# Reading a minibinder's interface with an RES domain protein

The surface this binder covers is a patchwork of helices, strands and loops, where aspartates lie among leucines, a methionine and aromatic side chains. It belongs to an RES domain-containing protein from Bacteroidota, and the 91-residue minibinder meets it mainly with its first helix.

Target sequence: MAYSIIEQQTLDIDVFFKDRVKYIHVASAGGSLPKVISENDINNNAFSIFVESLPSLFEIEINPNLVDLIDLNPNDVDMYLADFVKMAKKGFYSYDKTQLGSFDNRFFHLVARPKGQNRLSIKNNINLLTIDNNLPDDFKQFNLFKFCKKGL

Starting binder: SSPSPSSVSDSSLRSRGKLLLRKVFAARSEERISESASGEYASLTEEDFRALVAALVEAGFLSAEEQAFYASLSPEQARKVRRVLRAGLSR

Predicted structure:
Amino acid sequence: MAYSIIEQQTLDIDVFFKDRVKYIHVASAGGSLPKVISENDINNNAFSIFVESLPSLFEIEINPNLVDLIDLNPNDVDMYLADFVKMAKKGFYSYDKTQLGSFDNRFFHLVARPKGQNRLSIKNNINLLTIDNNLPDDFKQFNLFKFCKKGL
Amino acid sequence: SSPSPSSVSDSSLRSRGKLLLRKVFAARSEERISESASGEYASLTEEDFRALVAALVEAGFLSAEEQAFYASLSPEQARKVRRVLRAGLSR
Repeated sequence: MAYSIIEQQTLDIDVFFKDRVKYIHVASAGGSLPKVISENDINNNAFSIFVESLPSLFEIEINPNLVDLIDLNPNDVDMYLADFVKMAKKGFYSYDKTQLGSFDNRFFHLVARPKGQNRLSIKNNINLLTIDNNLPDDFKQFNLFKFCKKGL
Repeated sequence: SSPSPSSVSDSSLRSRGKLLLRKVFAARSEERISESASGEYASLTEEDFRALVAALVEAGFLSAEEQAFYASLSPEQARKVRRVLRAGLSR
């Protein structure tokens, strides 16, 4: 009951969880996942299907530092952003893996986030993973594995 | 290598195509493959797909295990992956 290594290697898995203040989306981008996330495959898959039904209610902000974090060809920018913008419009802080060529690289960055006073609120029977430490939202890369620990 | 082709649903194949597309863009940006080698594939034949996967392996964006997984796909399964790549590379 976990995403297999070949699944983690070959799929860009949409990963969903909460910290203490926000709903989070992470694109796995073919990299290894923290154990608490990879073991949550059944609930994550169910939640991902549910997310497809959420409306686009939020104005969003795109990370102004993206050009410093990843080297984007101007012709590729809209394609790169599309899925992250979609998640942010639904109310998720949407993160991507910074370096795609290494399975074991653990660094991620925020791509897009919701703006304004409204907060995403979800009421369903899917028990979403909650982590104790808030992910950075300062538009700099960070080691995801250092934040994705289950409390007691 | 992949343990079973039966685990390759349409949605998982589309996800794999999207990931490959992301890796092509990253490799082009790092100048590890050229835009002409990975460029606009209006047809993206099976031969083109195998060459692209091989180029990504040489560039360090795919492992040998991932290459073997893509080689294990049936023609129909591979076509679904190629469709995603063709759409993204044609823009």

All structures and binding effects here are model predictions, not experimental findings. Each trial mutates the working design, the best binder so far, and is compared with it.

## The binder's periphery

Problem: Trial 1 makes p.Ala37Ser + p.Ala87Glu, in a loop and helix 5. What does adding polarity here do?

Solution: Computed binding goes up, and this becomes the working design. Neither position holds a steady target contact before or after. Elsewhere, binder Lys18 gives up a salt bridge to target Asp83 and settles against target Asp12, but the contacts do not clearly explain the gain.

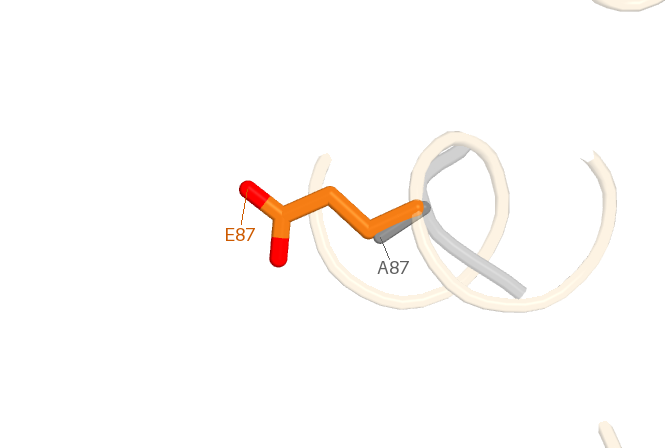
The p.Ala87Glu site, with no target residue near enough to draw; close-ups show old side chains in gray, new ones in orange and target residues in blue. Each close-up shows one of several predicted models, with close polar atoms joined by dashes; a bond that most other predictions lack is treated as absent in the text.

## Helix 1 and the target's Asp12 region

Problem: Trial 2 tries p.Ser15Thr + p.Glu35Asn, in helix 1 and the following loop. How do these modest substitutions fare?

Solution: The pair is strongly disfavored by the calculation, which finds no reliable pose. Binder Ser15 ordinarily rests on target Leu11 and makes a backbone-to-backbone hydrogen bond with Asp12, while binder Glu35 hydrogen-bonds to target Asn75. Branched threonine may crowd the first site, or shorter asparagine may fall short of the second.

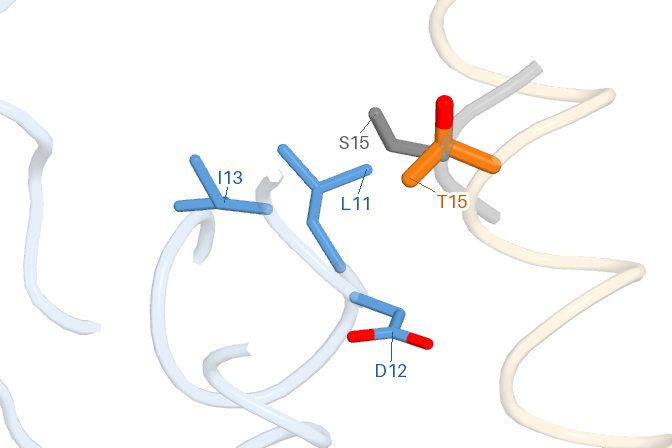
The p.Ser15Thr site with target Leu11, Asp12 and Ile13.

Problem: Trial 3 brings p.Arg22Lys + p.Ala26Glu to helix 1. What follows?

Solution: Predicted affinity is far lower. Like the arginine, binder Lys22 forms salt bridges with target Asp12 and Asp96, but it lacks the contact with Leu100, which binder Glu26 now leans on. Binder Leu19 also loses Asp12. Arginine's broad, flat tip may matter beyond its charge, or the added acid may suit this acidic surface poorly.

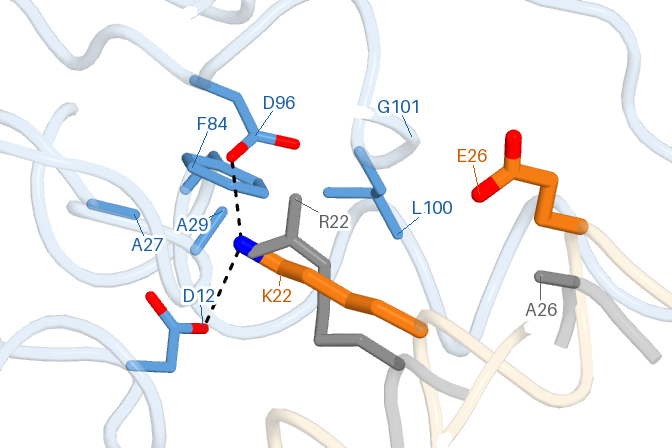
The p.Arg22Lys + p.Ala26Glu sites with target Asp12, Asp96 and Leu100.

Problem: Trial 4 moves a positive charge from helix 1 to helix 5 with p.Arg22Asn + p.Leu89Lys. How does it compare?

Solution: It comes out far behind in the prediction. Binder Asn22 hydrogen-bonds to target Asp12 and touches Leu100, but both salt bridges are gone. Binder Lys89, replacing a leucine that grazes target Met79, pairs with Asp12 and contacts Asp83, apparently without making up the difference.

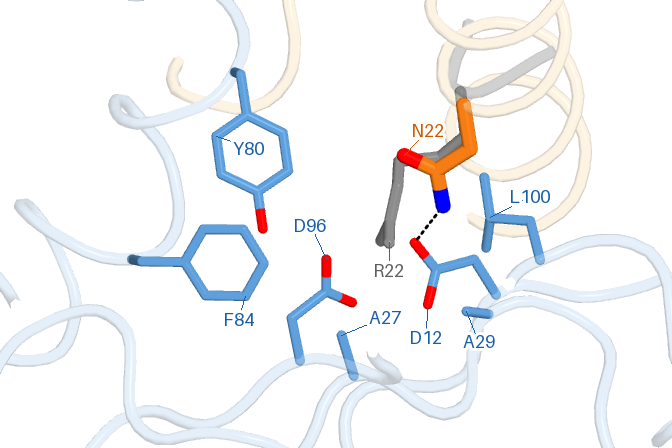
The p.Arg22Asn site with target Asp12, Asp96 and Leu100.

Problem: What happens in trial 5, with p.Arg22Ser + p.Phe25His on neighboring turns of helix 1?

Solution: Computed binding drops sharply, and the binder cannot be placed with confidence. Serine cannot reproduce arginine's salt bridges. Histidine is smaller and more polar than binder Phe25, which lies against target Leu72, Asp76, Met79 and Tyr80. Either loss could be responsible.

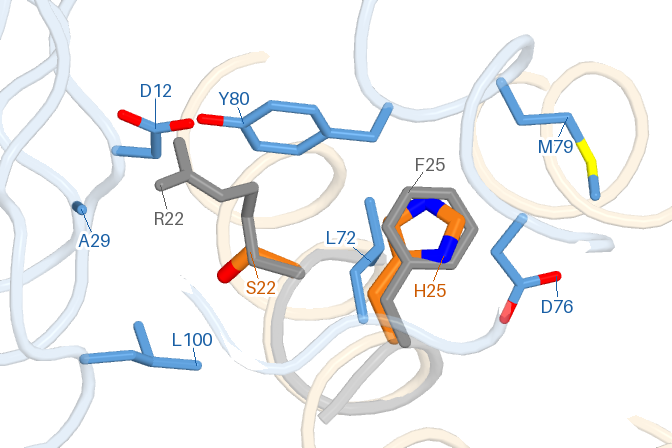
The p.Arg22Ser + p.Phe25His variant overlaid on the earlier pose, with target Asp12, Leu72, Met79 and Tyr80.

## The margins of helices 1 and 4

Problem: Trial 6 introduces p.Arg14His + p.Ser72Ala, in helices 1 and 4 respectively. Which way does the prediction move?

Solution: Predicted affinity increases, and both mutations join the working design. Binder Arg14 only brushes target Glu52, and His14 has no lasting contact; nor does either residue at binder position 72. Binder Leu89 now nestles against target Met79. The benefit may be indirect, perhaps helped by alanine's preference for helices.

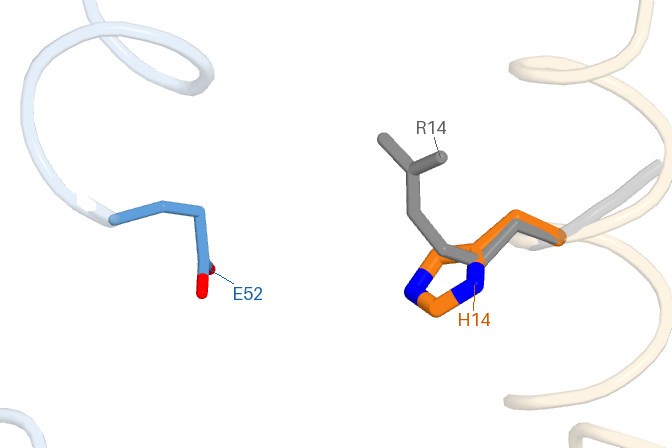
The p.Arg14His site with target Glu52.

Problem: Trial 7 puts two acids into helix 4, p.Ala68Glu + p.Tyr70Asp. With what effect?

Solution: Predicted affinity falls steeply, with no trustworthy pose. Neither original residue steadily touches the target, so lost contacts offer no explanation. Replacing a large aromatic with aspartate might unsettle the binder's own fold.

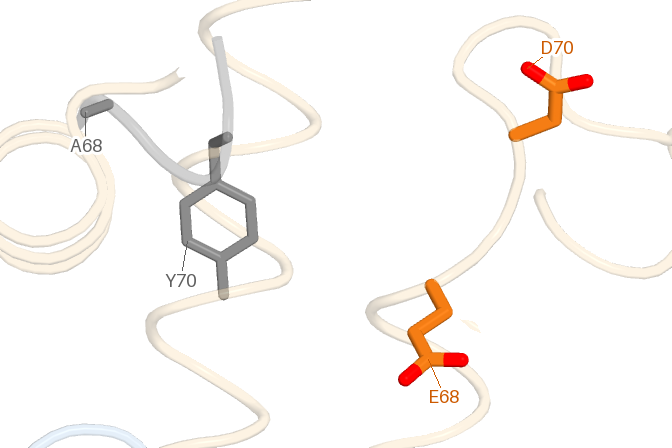
The p.Ala68Glu + p.Tyr70Asp variant overlaid on the earlier pose, with no target residue near enough to draw.

Problem: Trial 8 pairs one of those acids with a reversion, p.His14Arg + p.Ala68Glu. Where does it land?

Solution: It comes out behind in the prediction. Binder Arg14 sits near the like charge of target Lys86, Glu68 finds no steady partner, and binder Leu89 loses Met79. Repulsion may contribute. The milder setback also hints that Asp70 does much of the harm in trial 7.

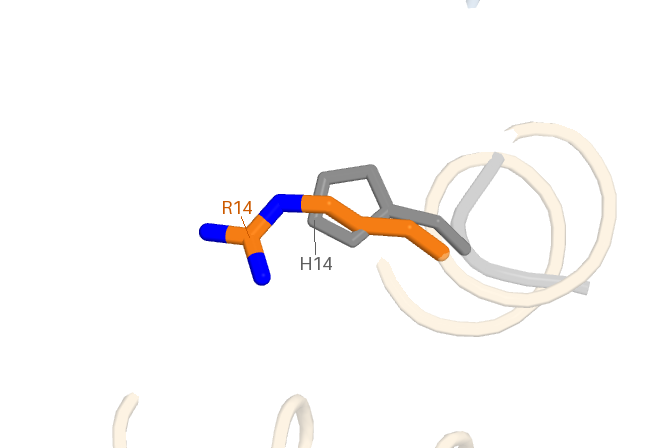
The p.His14Arg site, with no target residue near enough to draw.

Problem: Does p.Ala26Leu + p.Glu31Gly, in helix 1 and the loop beyond it, change anything in trial 9?

Solution: Computed binding is essentially unchanged, and the working design stays. Binder Leu26 makes fuller contact with target Leu100 than alanine does, while position 31 has no steady contact either way. An added hydrophobic contact need not bring a net gain.

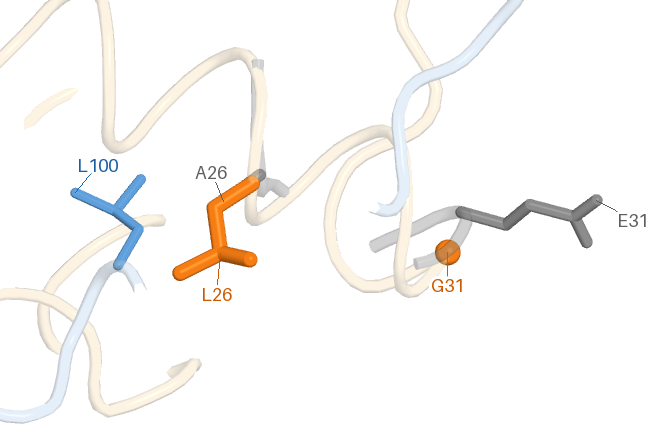
The p.Ala26Leu + p.Glu31Gly sites with target Leu100.

## The middle of helix 1 and the target's Met79 patch

Problem: Trial 10 makes p.Ser12Met + p.Phe25Lys, both in helix 1. How does the exchange of polar and nonpolar side chains play out?

Solution: Predicted affinity decreases greatly. Binder Met12 leans on target Leu11, which serine only skims, and Lys25 forms a salt bridge with target Asp76. But the ring's contacts with Leu72, Met79 and Tyr80 vanish, the binder shifts, and its Ser15 loses the backbone hydrogen bond. One charge pair seems a poor substitute for broad packing.

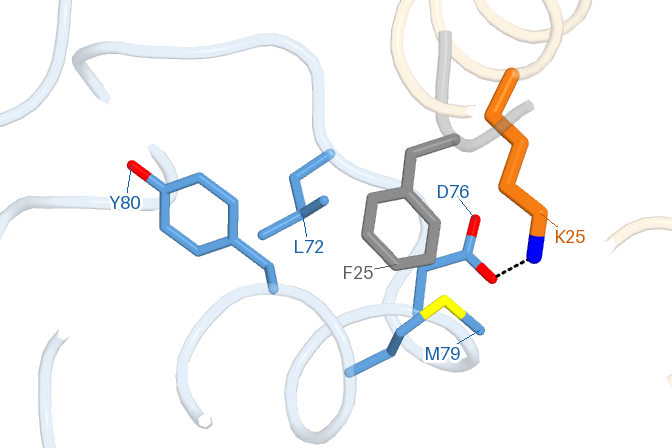
The p.Phe25Lys site with target Leu72, Asp76, Met79 and Tyr80.

Problem: Trial 11 swaps the order of a basic and an aromatic residue through p.Arg22Tyr + p.Phe25Lys. What results?

Solution: The calculation heavily disfavors it and settles on no convincing pose. Tyrosine has no positive charge for target Asp12 and Asp96, and lysine has no ring for the Met79 patch. Each kind of chemistry probably needs its own location.

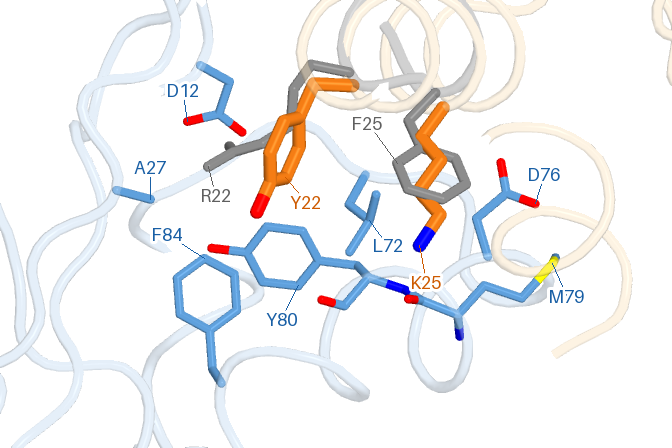
The p.Arg22Tyr + p.Phe25Lys variant overlaid on the earlier pose, with target Asp12, Asp76, Met79 and Tyr80.

Problem: Trial 12 adds two rings to helix 1, p.Leu19Phe + p.Arg28His. How are they received?

Solution: Computed binding goes down a long way. Binder Leu19 fits against target Thr10, Leu11, Asp12, Ala29 and Gly30, and binder Arg28 pairs with target Asp76. The pose shifts, and neither replacement keeps a steady contact. Phenylalanine may be too bulky for leucine's niche, while mostly neutral histidine is a weak partner for aspartate.

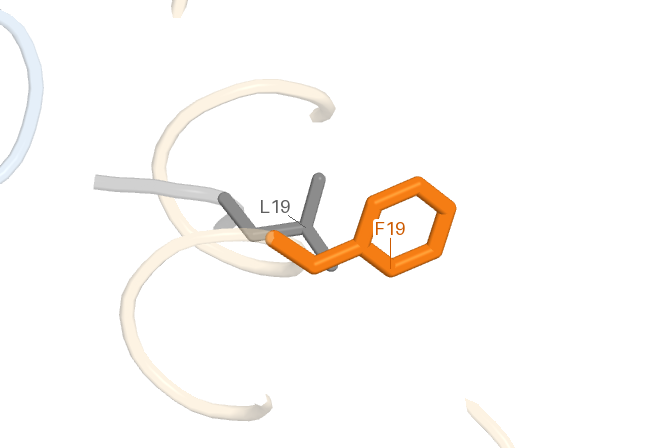
The p.Leu19Phe site, with the old binder overlaid on the new pose and no target residue near enough to draw.

## The polar rim

Problem: Trial 13 reverses charges in a loop and helix 4 with p.Glu35Arg + p.Glu65Arg. What does the acidic target make of them?

Solution: Predicted affinity is much lower. Binder Arg35 touches target Asn73 in place of the hydrogen bond to Asn75, and position 65 remains marginal near target Ile6. Binder Phe25 loses Leu72, and Leu89 loses Met79. Local fit seems to outweigh overall charge.

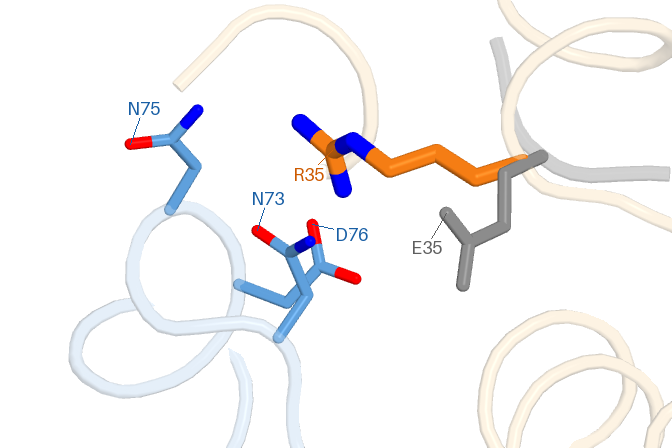
The p.Glu35Arg site, with the old binder overlaid on the new pose beside target Asn73, Asn75 and Asp76.

Problem: How does helix 1 respond to p.Ser12Asn + p.Lys18Gly in trial 14?

Solution: The variant falls well behind in the prediction, its placement uncertain. Binder Ser12 has only a glancing contact, but Lys18 in the working design lies on target Asp12 and forms a salt bridge with Asp14. Glycine removes that side chain and may loosen the helix.

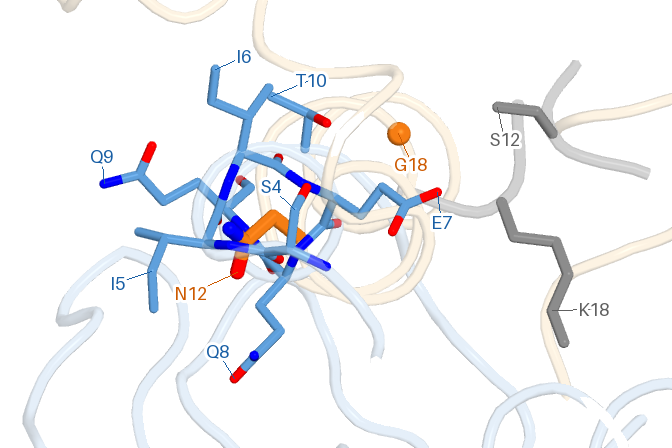
The p.Ser12Asn + p.Lys18Gly variant overlaid on the earlier pose, with target residues Ser4 through Thr10.

Problem: Trial 15 replaces two charged residues with amides, p.Lys18Asn + p.Glu35Gln. How does it do?

Solution: Computed binding falls markedly. Neither amide holds on to the target, so the links to Asp12, Asp14 and Asn75 disappear. The binder moves, its Phe61 gaining target Leu100 and Gly101 while its Ser15 loses the backbone hydrogen bond. The charged pair may help hold helix 1 in register.

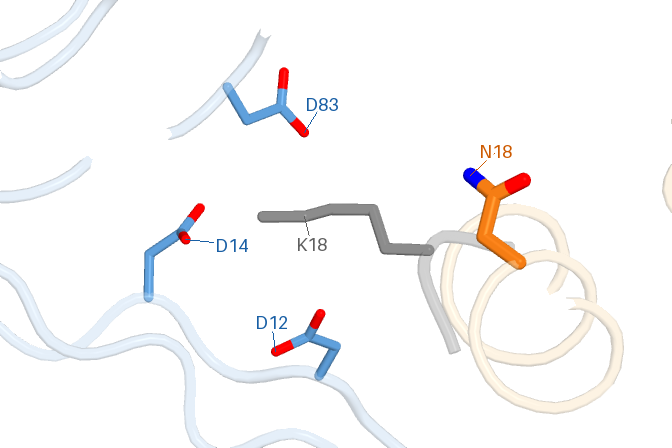
The p.Lys18Asn site with target Asp12, Asp14 and Asp83.

Problem: Trial 16 places p.Lys18Met + p.Ser29Arg in helix 1. What is the verdict?

Solution: This variant is strongly disfavored by the calculation and yields no dependable pose. Methionine offers length without a charge for target Asp14. Binder Ser29 tucks against target Asp71 and Leu72, hydrogen-bonding to the Asp71 backbone, and arginine may be too large there.

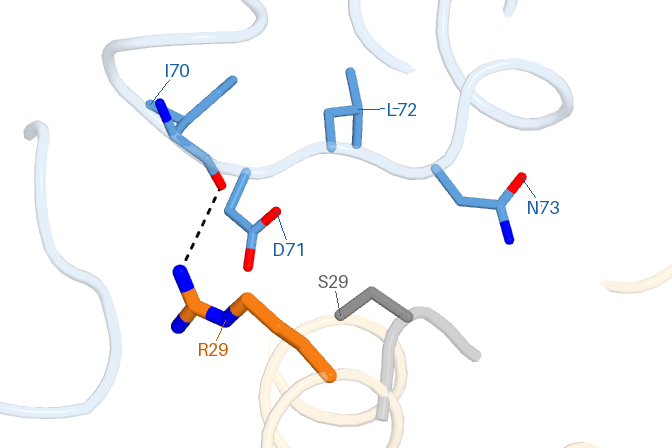
The p.Ser29Arg site with target Ile70, Asp71, Leu72 and Asn73.

## What this target wants

The best design comes from trial 6 and carries p.Arg14His + p.Ala37Ser + p.Ser72Ala + p.Ala87Glu. Its interface is confidently modelled, and its predicted affinity is far higher than the starting binder's.

Final binder: SSPSPSSVSDSSLHSRGKLLLRKVFAARSEERISESSSGEYASLTEEDFRALVAALVEAGFLSAEEQAFYAALSPEQARKVRRVLREGLSR

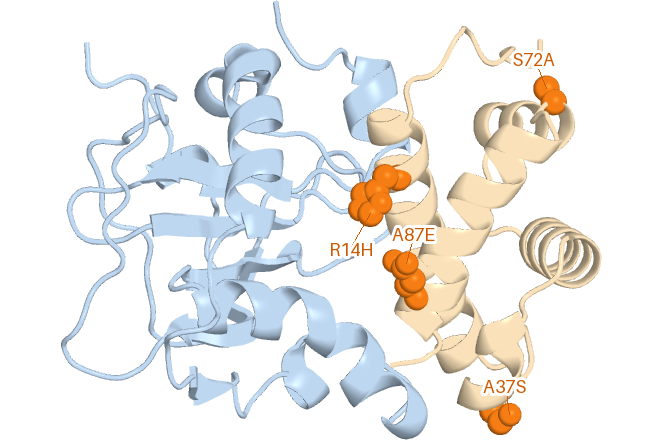
The final complex, with the target in pale blue, the binder in pale orange and the mutated side chains as orange spheres.

Because every trial pairs two mutations, preferences at single positions are inferences. The predictions favor leaving the contact face of helix 1 intact. That means small Ser15 and Ser29 for hydrogen bonds to the target's backbone, aliphatic Leu19 against target Leu11 and Ala29, and aromatic Phe25 on target Leu72, Met79 and Tyr80.

They also favor precisely placed charges: binder Lys18 for target Asp14, Arg22 for Asp12 and Asp96, and Arg28 for Asp76. At the rim, binder Glu35 suits target Asn75, and binder Leu89 adds nonpolar contact with Met79.

The predictions argue against neutralizing those charges, enlarging the snug residues, making binder position 25 polar, or putting aspartate at binder position 70. Even an acidic target does not reward positive charge everywhere. The computed gains here come from positions with little or no direct contact, while the central interface is preserved.